# Side-chain substitutions in a minibinder against SecB

The target is the protein-export protein SecB from Alphaproteobacteria: MAAAGDQPQPKLMLHSQFLQDMSFENPQGAKSFSKADMKPQVQVNLNVDSRKLGETLYEVSLKITANATLEEEPCFLTEIDYRGVFSLTGVEDAVVPQVLLIEGPRTIFPFARRIIADAVRDGGFPPLMLEPVDFVNLYRQHATRRKPEGESGGNT

The starting design is a 63-residue minibinder: RLRVEELPVKGRLRFDDEDGRSSLELTFTPTLPPGEPWLVRLEPESVDEDGVLDARAIVRWRR

## The site

The binder's second strand pairs with the target strand running from Gln41 to Ser50, and its third strand pairs with the target around Met129. Binder side chains also reach helices carrying the target's Leu101, Phe135, Leu138, Tyr139 and His142, while a binder loop lies near the target's Pro40 and Pro126.

All structures and binding changes here come from computer prediction, with nothing measured in the lab. Each variant is made from, and compared with, the best design so far.

## Leucine 13 to valine

Changing leucine 13 to valine leaves predicted binding about the same. Both side chains rest against the target's Leu138 from the binder's first strand, so the shorter one seems sufficient. With no gain, leucine stays.

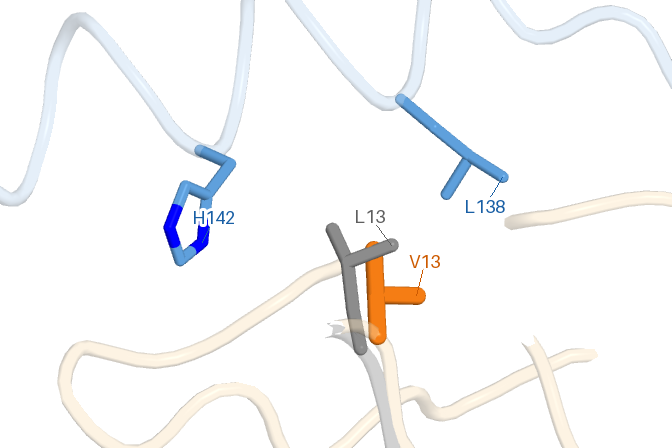
Leucine 13 to valine near Leu138 and His142, with the old side chain gray, the new one orange and target residues blue. The close-ups each come from a single predicted structure, whose polar contacts are dashed; a bond that most other predictions lack is treated as absent in the text.

## Valine 47 to alanine

The substitution of valine 47 to alanine is predicted to improve binding. Valine, in the third strand, touches the target's Gln141, whereas alanine meets His142. The backbones of binder Glu45 and Ser46 gain hydrogen bonds to target Gln141, perhaps because this stretch can settle differently against the helix. Ala47 is carried forward.

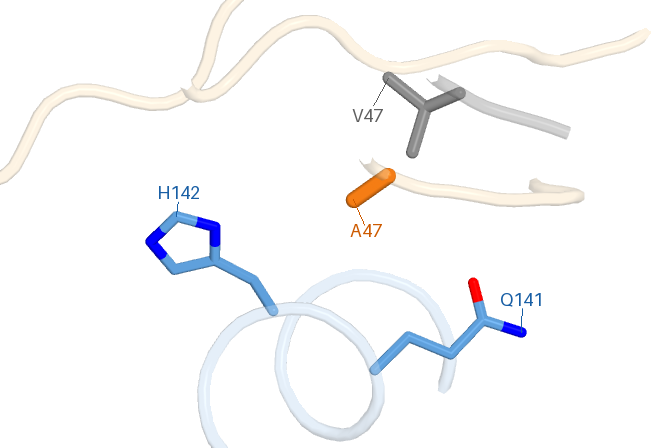
Valine 47 to alanine, with the target's Gln141 and His142.

## Serine 22 to leucine

With serine 22 changed to leucine, the design outperforms the best so far in silico by a wide margin. Serine pairs its backbone with the target's Ser50 and touches Leu101. Leucine pairs with Val48 instead and lies against the target's Val48 and Phe135.

The pose shifts, and the second strand takes a new register, meaning that its residues face different partners across the sheet. Burying a larger nonpolar side chain plausibly favors this alignment. Leu22 is kept.

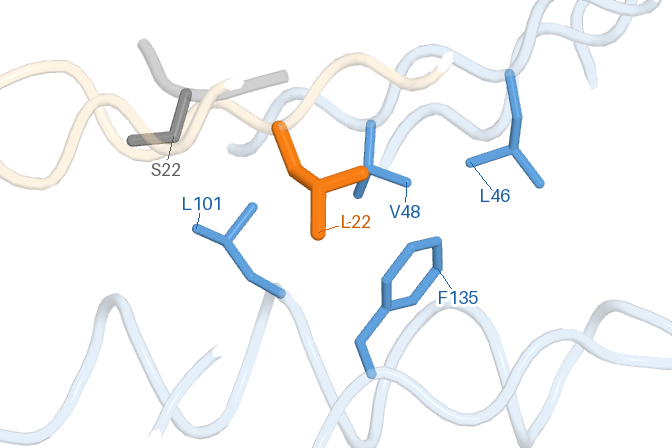
Serine 22 to leucine by the target's Leu46, Val48, Leu101 and Phe135, with the old binder laid onto the new pose.

## Leucine 24 to glycine

Replacing leucine 24 with glycine is predicted to impair binding severely. Leucine pairs with the target's Leu46 and nestles against Val133 and Phe135. Glycine loses that packing and pairs with Val48, as in the starting register. A flexible residue with no side chain probably anchors the strand poorly, and leucine stays.

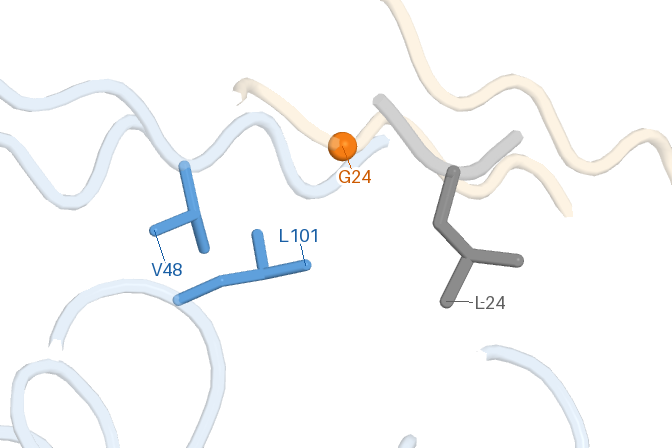
Leucine 24 to glycine near the target's Val48 and Leu101, with the old binder superimposed on the new pose.

## Phenylalanine 15 to isoleucine and arginine 21 to tryptophan

Together, phenylalanine 15 to isoleucine and arginine 21 to tryptophan make little difference in silico. Isoleucine keeps the ring's contacts with the target's Tyr139 and His142 but loses Leu138. Tryptophan still touches target Asp49 but cannot form arginine's salt bridge. The separate effects are unknown, and neither substitution is kept.

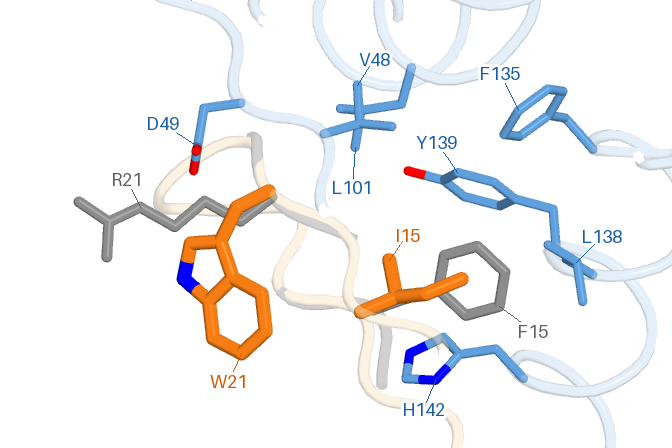
Phenylalanine 15 to isoleucine and arginine 21 to tryptophan, with target residues including Asp49, Leu138, Tyr139 and His142.

## Phenylalanine 28 to tyrosine

Changing phenylalanine 28 to tyrosine makes the design underperform heavily in silico. Phenylalanine, in the second strand, pairs with the target's Val42 and covers Val42 and Val44. Tyrosine only grazes Val42. Its added hydroxyl may be hard to accommodate on this nonpolar surface, so phenylalanine remains.

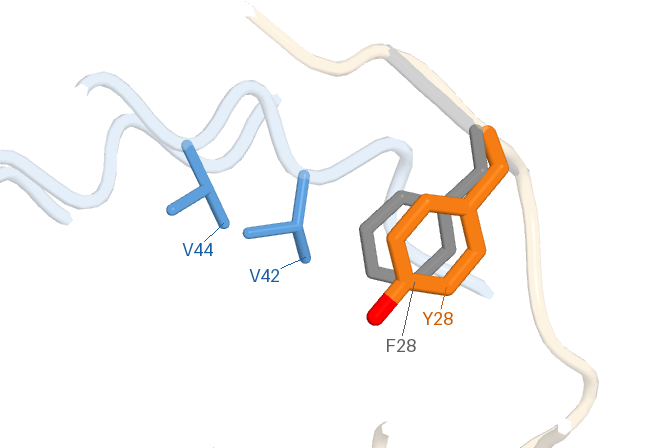
Phenylalanine 28 to tyrosine beside the target's Val42 and Val44.

## Leucine 39 to phenylalanine and proline 44 to valine

The variant combining leucine 39 to phenylalanine and proline 44 to valine outperforms the best design so far in silico. Both lie in the third strand. Position 39 contacts the target's Met129 before and after. Position 44 trades packing against target Val133 and Leu138 for a backbone hydrogen bond to Asn137.

Unlike proline, valine has a backbone NH to donate, which may help, but the credit cannot be divided. Both substitutions are carried forward.

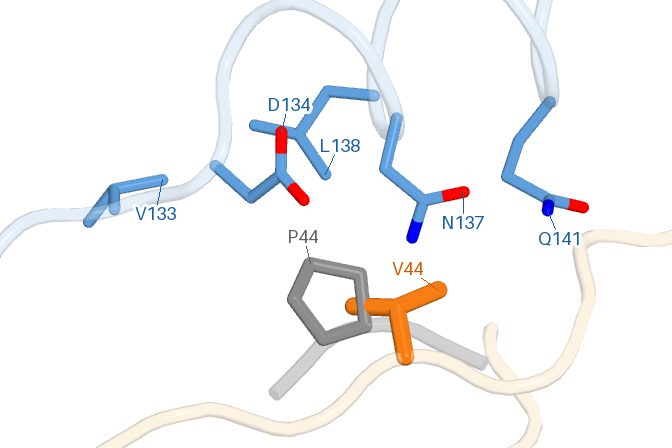
Proline 44 to valine, with the target's Val133, Asp134, Asn137, Leu138 and Gln141.

## Phenylalanine 28 to tyrosine, alongside Phe39 and Val44

In this updated design, phenylalanine 28 to tyrosine is predicted to impair binding. Pairing and packing at this position move from the target's Val42 to Val44 as the pose shifts, and binder Leu22 loses its hold on target Val48. Tyrosine appears to fit poorly in the current register and is not adopted.

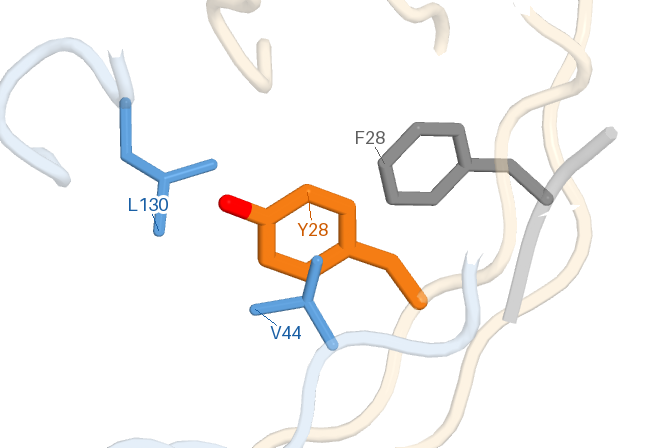
Phenylalanine 28 to tyrosine near the target's Val44 and Leu130, with the old binder laid onto the new pose.

## Leucine 22 to serine and phenylalanine 28 to tyrosine

Pairing leucine 22 to serine with phenylalanine 28 to tyrosine causes a large drop in predicted binding. Position 22 moves from the target's Val48 to Ser50, and position 28 from Val42 to Val44, restoring the starting register. The loss exceeds that from tyrosine alone, suggesting that Leu22 contributes in its own right. Neither change is kept.

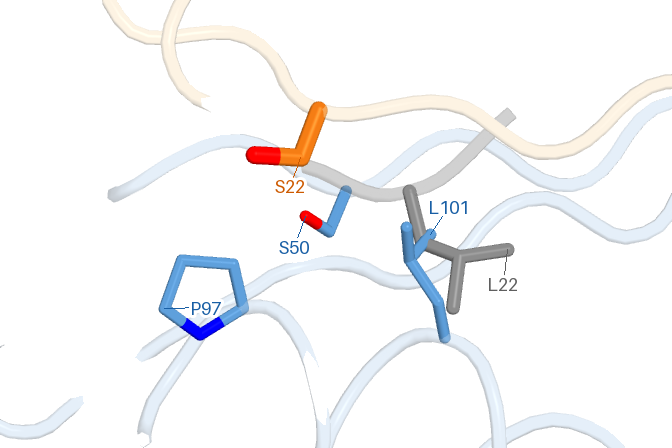
Leucine 22 to serine by the target's Ser50, Pro97 and Leu101, with the old binder overlaid on the new pose.

## Leucine 24 to serine and arginine 41 to tyrosine

With leucine 24 changed to serine and arginine 41 to tyrosine, the design strongly underperforms in silico. The pose shifts, and position 24 pairs with the target's Val48 instead of Leu46. In the third strand, tyrosine keeps arginine's contact with target Glu131 but loses the salt bridge. The slip resembles that seen with glycine at 24, though either substitution could contribute. Both are dropped.

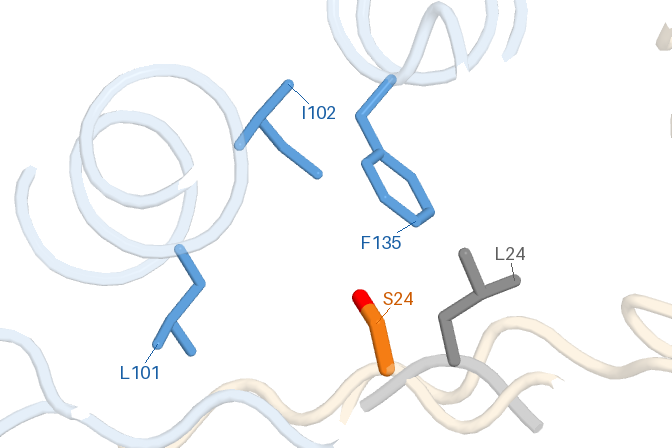
Leucine 24 to serine near the target's Leu101, Ile102 and Phe135, with the old binder laid onto the new pose.

## Glycine 20 to tryptophan and serine 23 to glutamate

Predicted binding holds roughly steady with glycine 20 to tryptophan and serine 23 to glutamate. Where glycine makes only glancing contact, tryptophan pairs with the target's Ser50 and spreads over Arg51, Tyr58, Val96, Pro97 and Leu100. Glutamate loses serine's hydrogen bond to target Asn47. A gain and a loss may cancel, or neither may matter much. The pair is set aside.

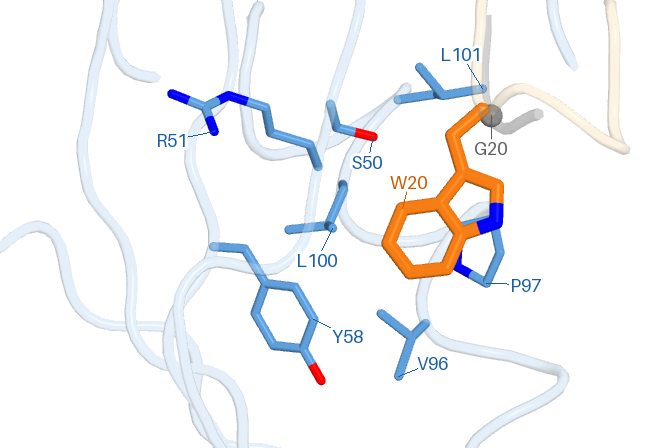
Glycine 20 to tryptophan among the target's Ser50, Arg51, Tyr58, Val96, Pro97, Leu100 and Leu101.

## Alanine 47 to glutamine

Alanine 47 to glutamine is about neutral in silico. Alanine's backbone hydrogen bond to the target's Gln141 gives way to packing against Gln141 and Arg145. Since the longer side chain is tolerated, small size alone cannot explain alanine's advantage over valine, whose branching near the backbone may be the difficulty. Alanine stays.

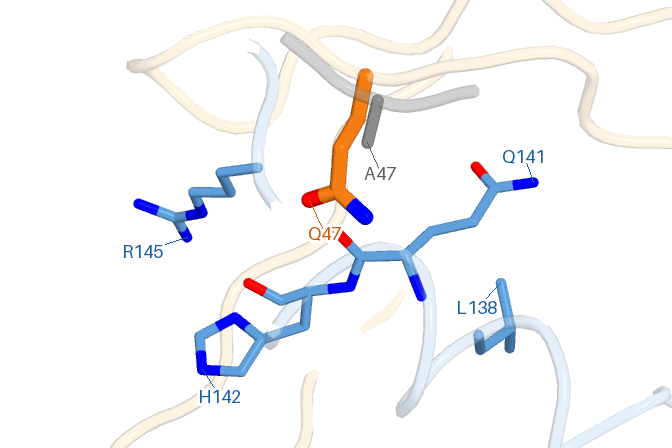
Alanine 47 to glutamine, with the target's Leu138, Gln141, His142 and Arg145.

## Leucine 32 to phenylalanine and proline 33 to glycine

The loop substitutions leucine 32 to phenylalanine and proline 33 to glycine are predicted to impair binding greatly. Phenylalanine keeps leucine's backbone pairing with the target's Met38 and its contact with Pro40, adding packing against Met38, Phe125 and Pro126. Position 33 only brushes target Pro126 either way.

These contacts do not explain the loss. Glycine may loosen the loop, or the ring may strain it. Neither is retained.

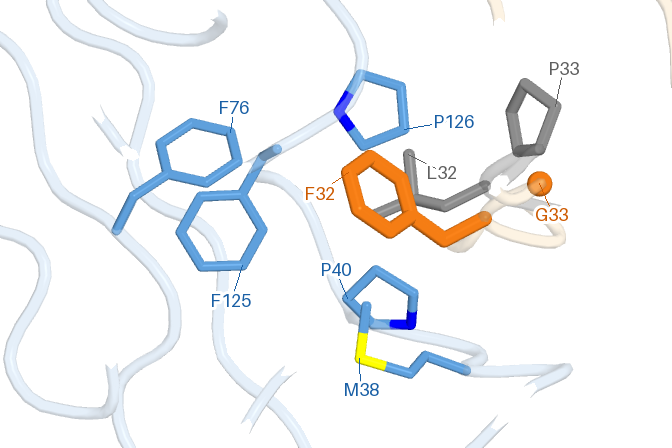
Leucine 32 to phenylalanine and proline 33 to glycine, with the target's Met38, Pro40, Phe76, Phe125 and Pro126.

## Leucine 24 to glutamate

The leucine 24 to glutamate variant underperforms in silico. Glutamate touches the target's Leu138, but its backbone partner changes from Leu46 to Val48 as the pose shifts. Glycine and serine show the same slip, suggesting that a bulky nonpolar residue here helps hold the register. Leucine remains.

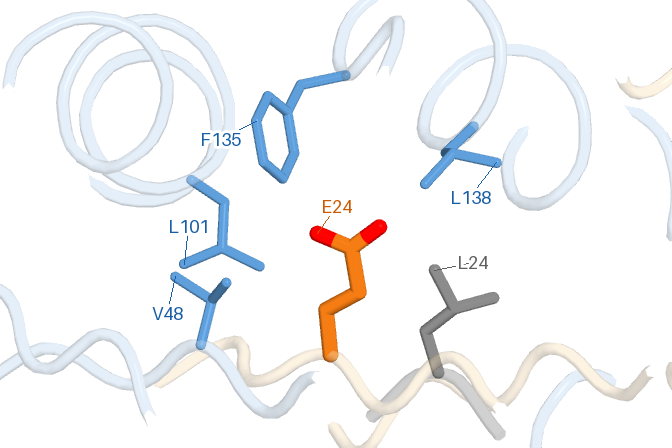
Leucine 24 to glutamate near the target's Val48, Leu101, Phe135 and Leu138, with the old binder superimposed on the new pose.

## Proline 33 to alanine

Predicted binding improves when proline 33 becomes alanine. Both residues have only slight contact with the target's Pro126, and alanine also skims Asp37. Elsewhere, binder Leu32 gains target Pro126, binder Pro34 reaches target Lys35, and binder Arg63 forms a salt bridge with target Asp37.

The benefit seems indirect: alanine may let the loop adjust without making it as flexible as glycine would. Ala33 is carried forward.

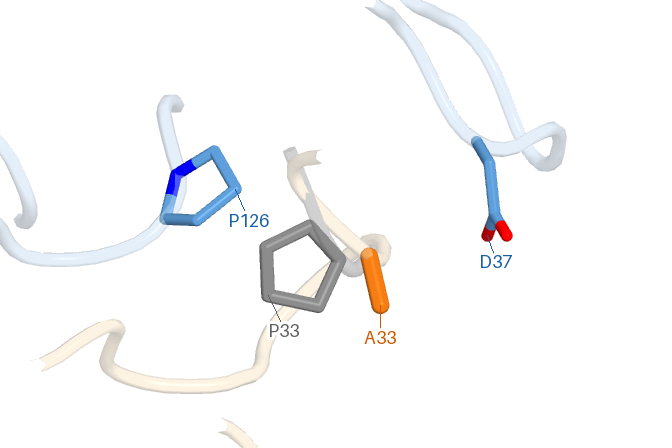
Proline 33 to alanine, with the target's Asp37 and Pro126.

## Leucine 22 to serine and phenylalanine 28 to tyrosine, alongside Ala33

With Ala33 present, leucine 22 to serine plus phenylalanine 28 to tyrosine is predicted to impair binding sharply. Position 22 again slips from the target's Val48 to Ser50, and position 28 from Val42 to Val44. The altered loop evidently does not compensate, and the pair is discarded.

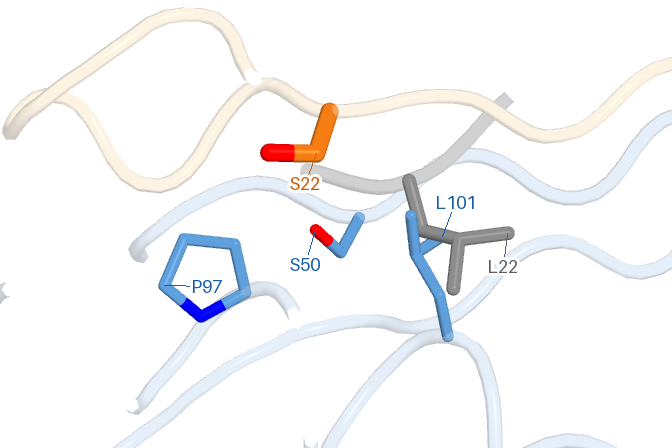
Leucine 22 to serine beside the target's Ser50, Pro97 and Leu101, with the old binder laid onto the new pose.

## Aspartate 17 to glutamate

Lengthening aspartate 17 to glutamate has no clear effect on predicted binding. From a binder loop, aspartate hardly reaches the target's Tyr139, whereas glutamate touches it and forms a hydrogen bond. That bond may add little in competition with water. Aspartate stays.

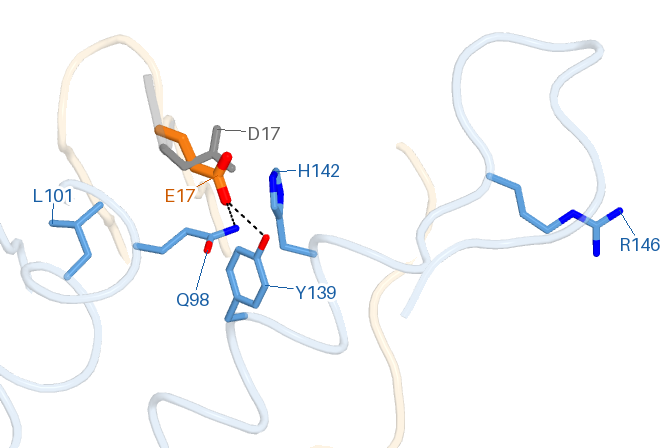
Aspartate 17 to glutamate, with the target's Gln98, Leu101, Tyr139, His142 and Arg146.

## The best design overall

The best design carries Leu22, Ala33, Phe39, Val44 and Ala47. It far outperforms the start in silico, and its interface is predicted with confidence.

Its sequence is: RLRVEELPVKGRLRFDDEDGRLSLELTFTPTLAPGEPWFVRLEVESADEDGVLDARAIVRWRR

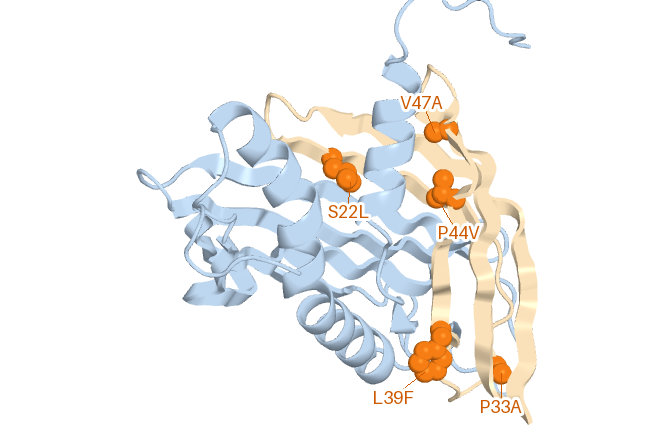
The whole final complex, with the target pale blue, the binder pale orange and side chains that differ from the start as orange spheres.

## What SecB wants from a binder

The predictions favor a second strand held in register by nonpolar side chains: binder Leu22 opposite target Val48, Leu24 opposite Leu46, and Phe28 opposite Val42. On the third strand, binder Trp38 and Val40 pair with the target around Met129, though neither was varied.

The models also favor alanine over proline at binder position 33, alanine or glutamine over valine at 47, and Phe39 together with Val44. Binder positions 13 and 17 tolerate conservative changes.

The predictions argue against serine at 22, glycine or polar residues at 24, tyrosine at 28, and phenylalanine at 32 combined with glycine at 33. Added contacts alone do not ensure better predicted binding, and the side chains most worth protecting appear to be those that keep the strands aligned.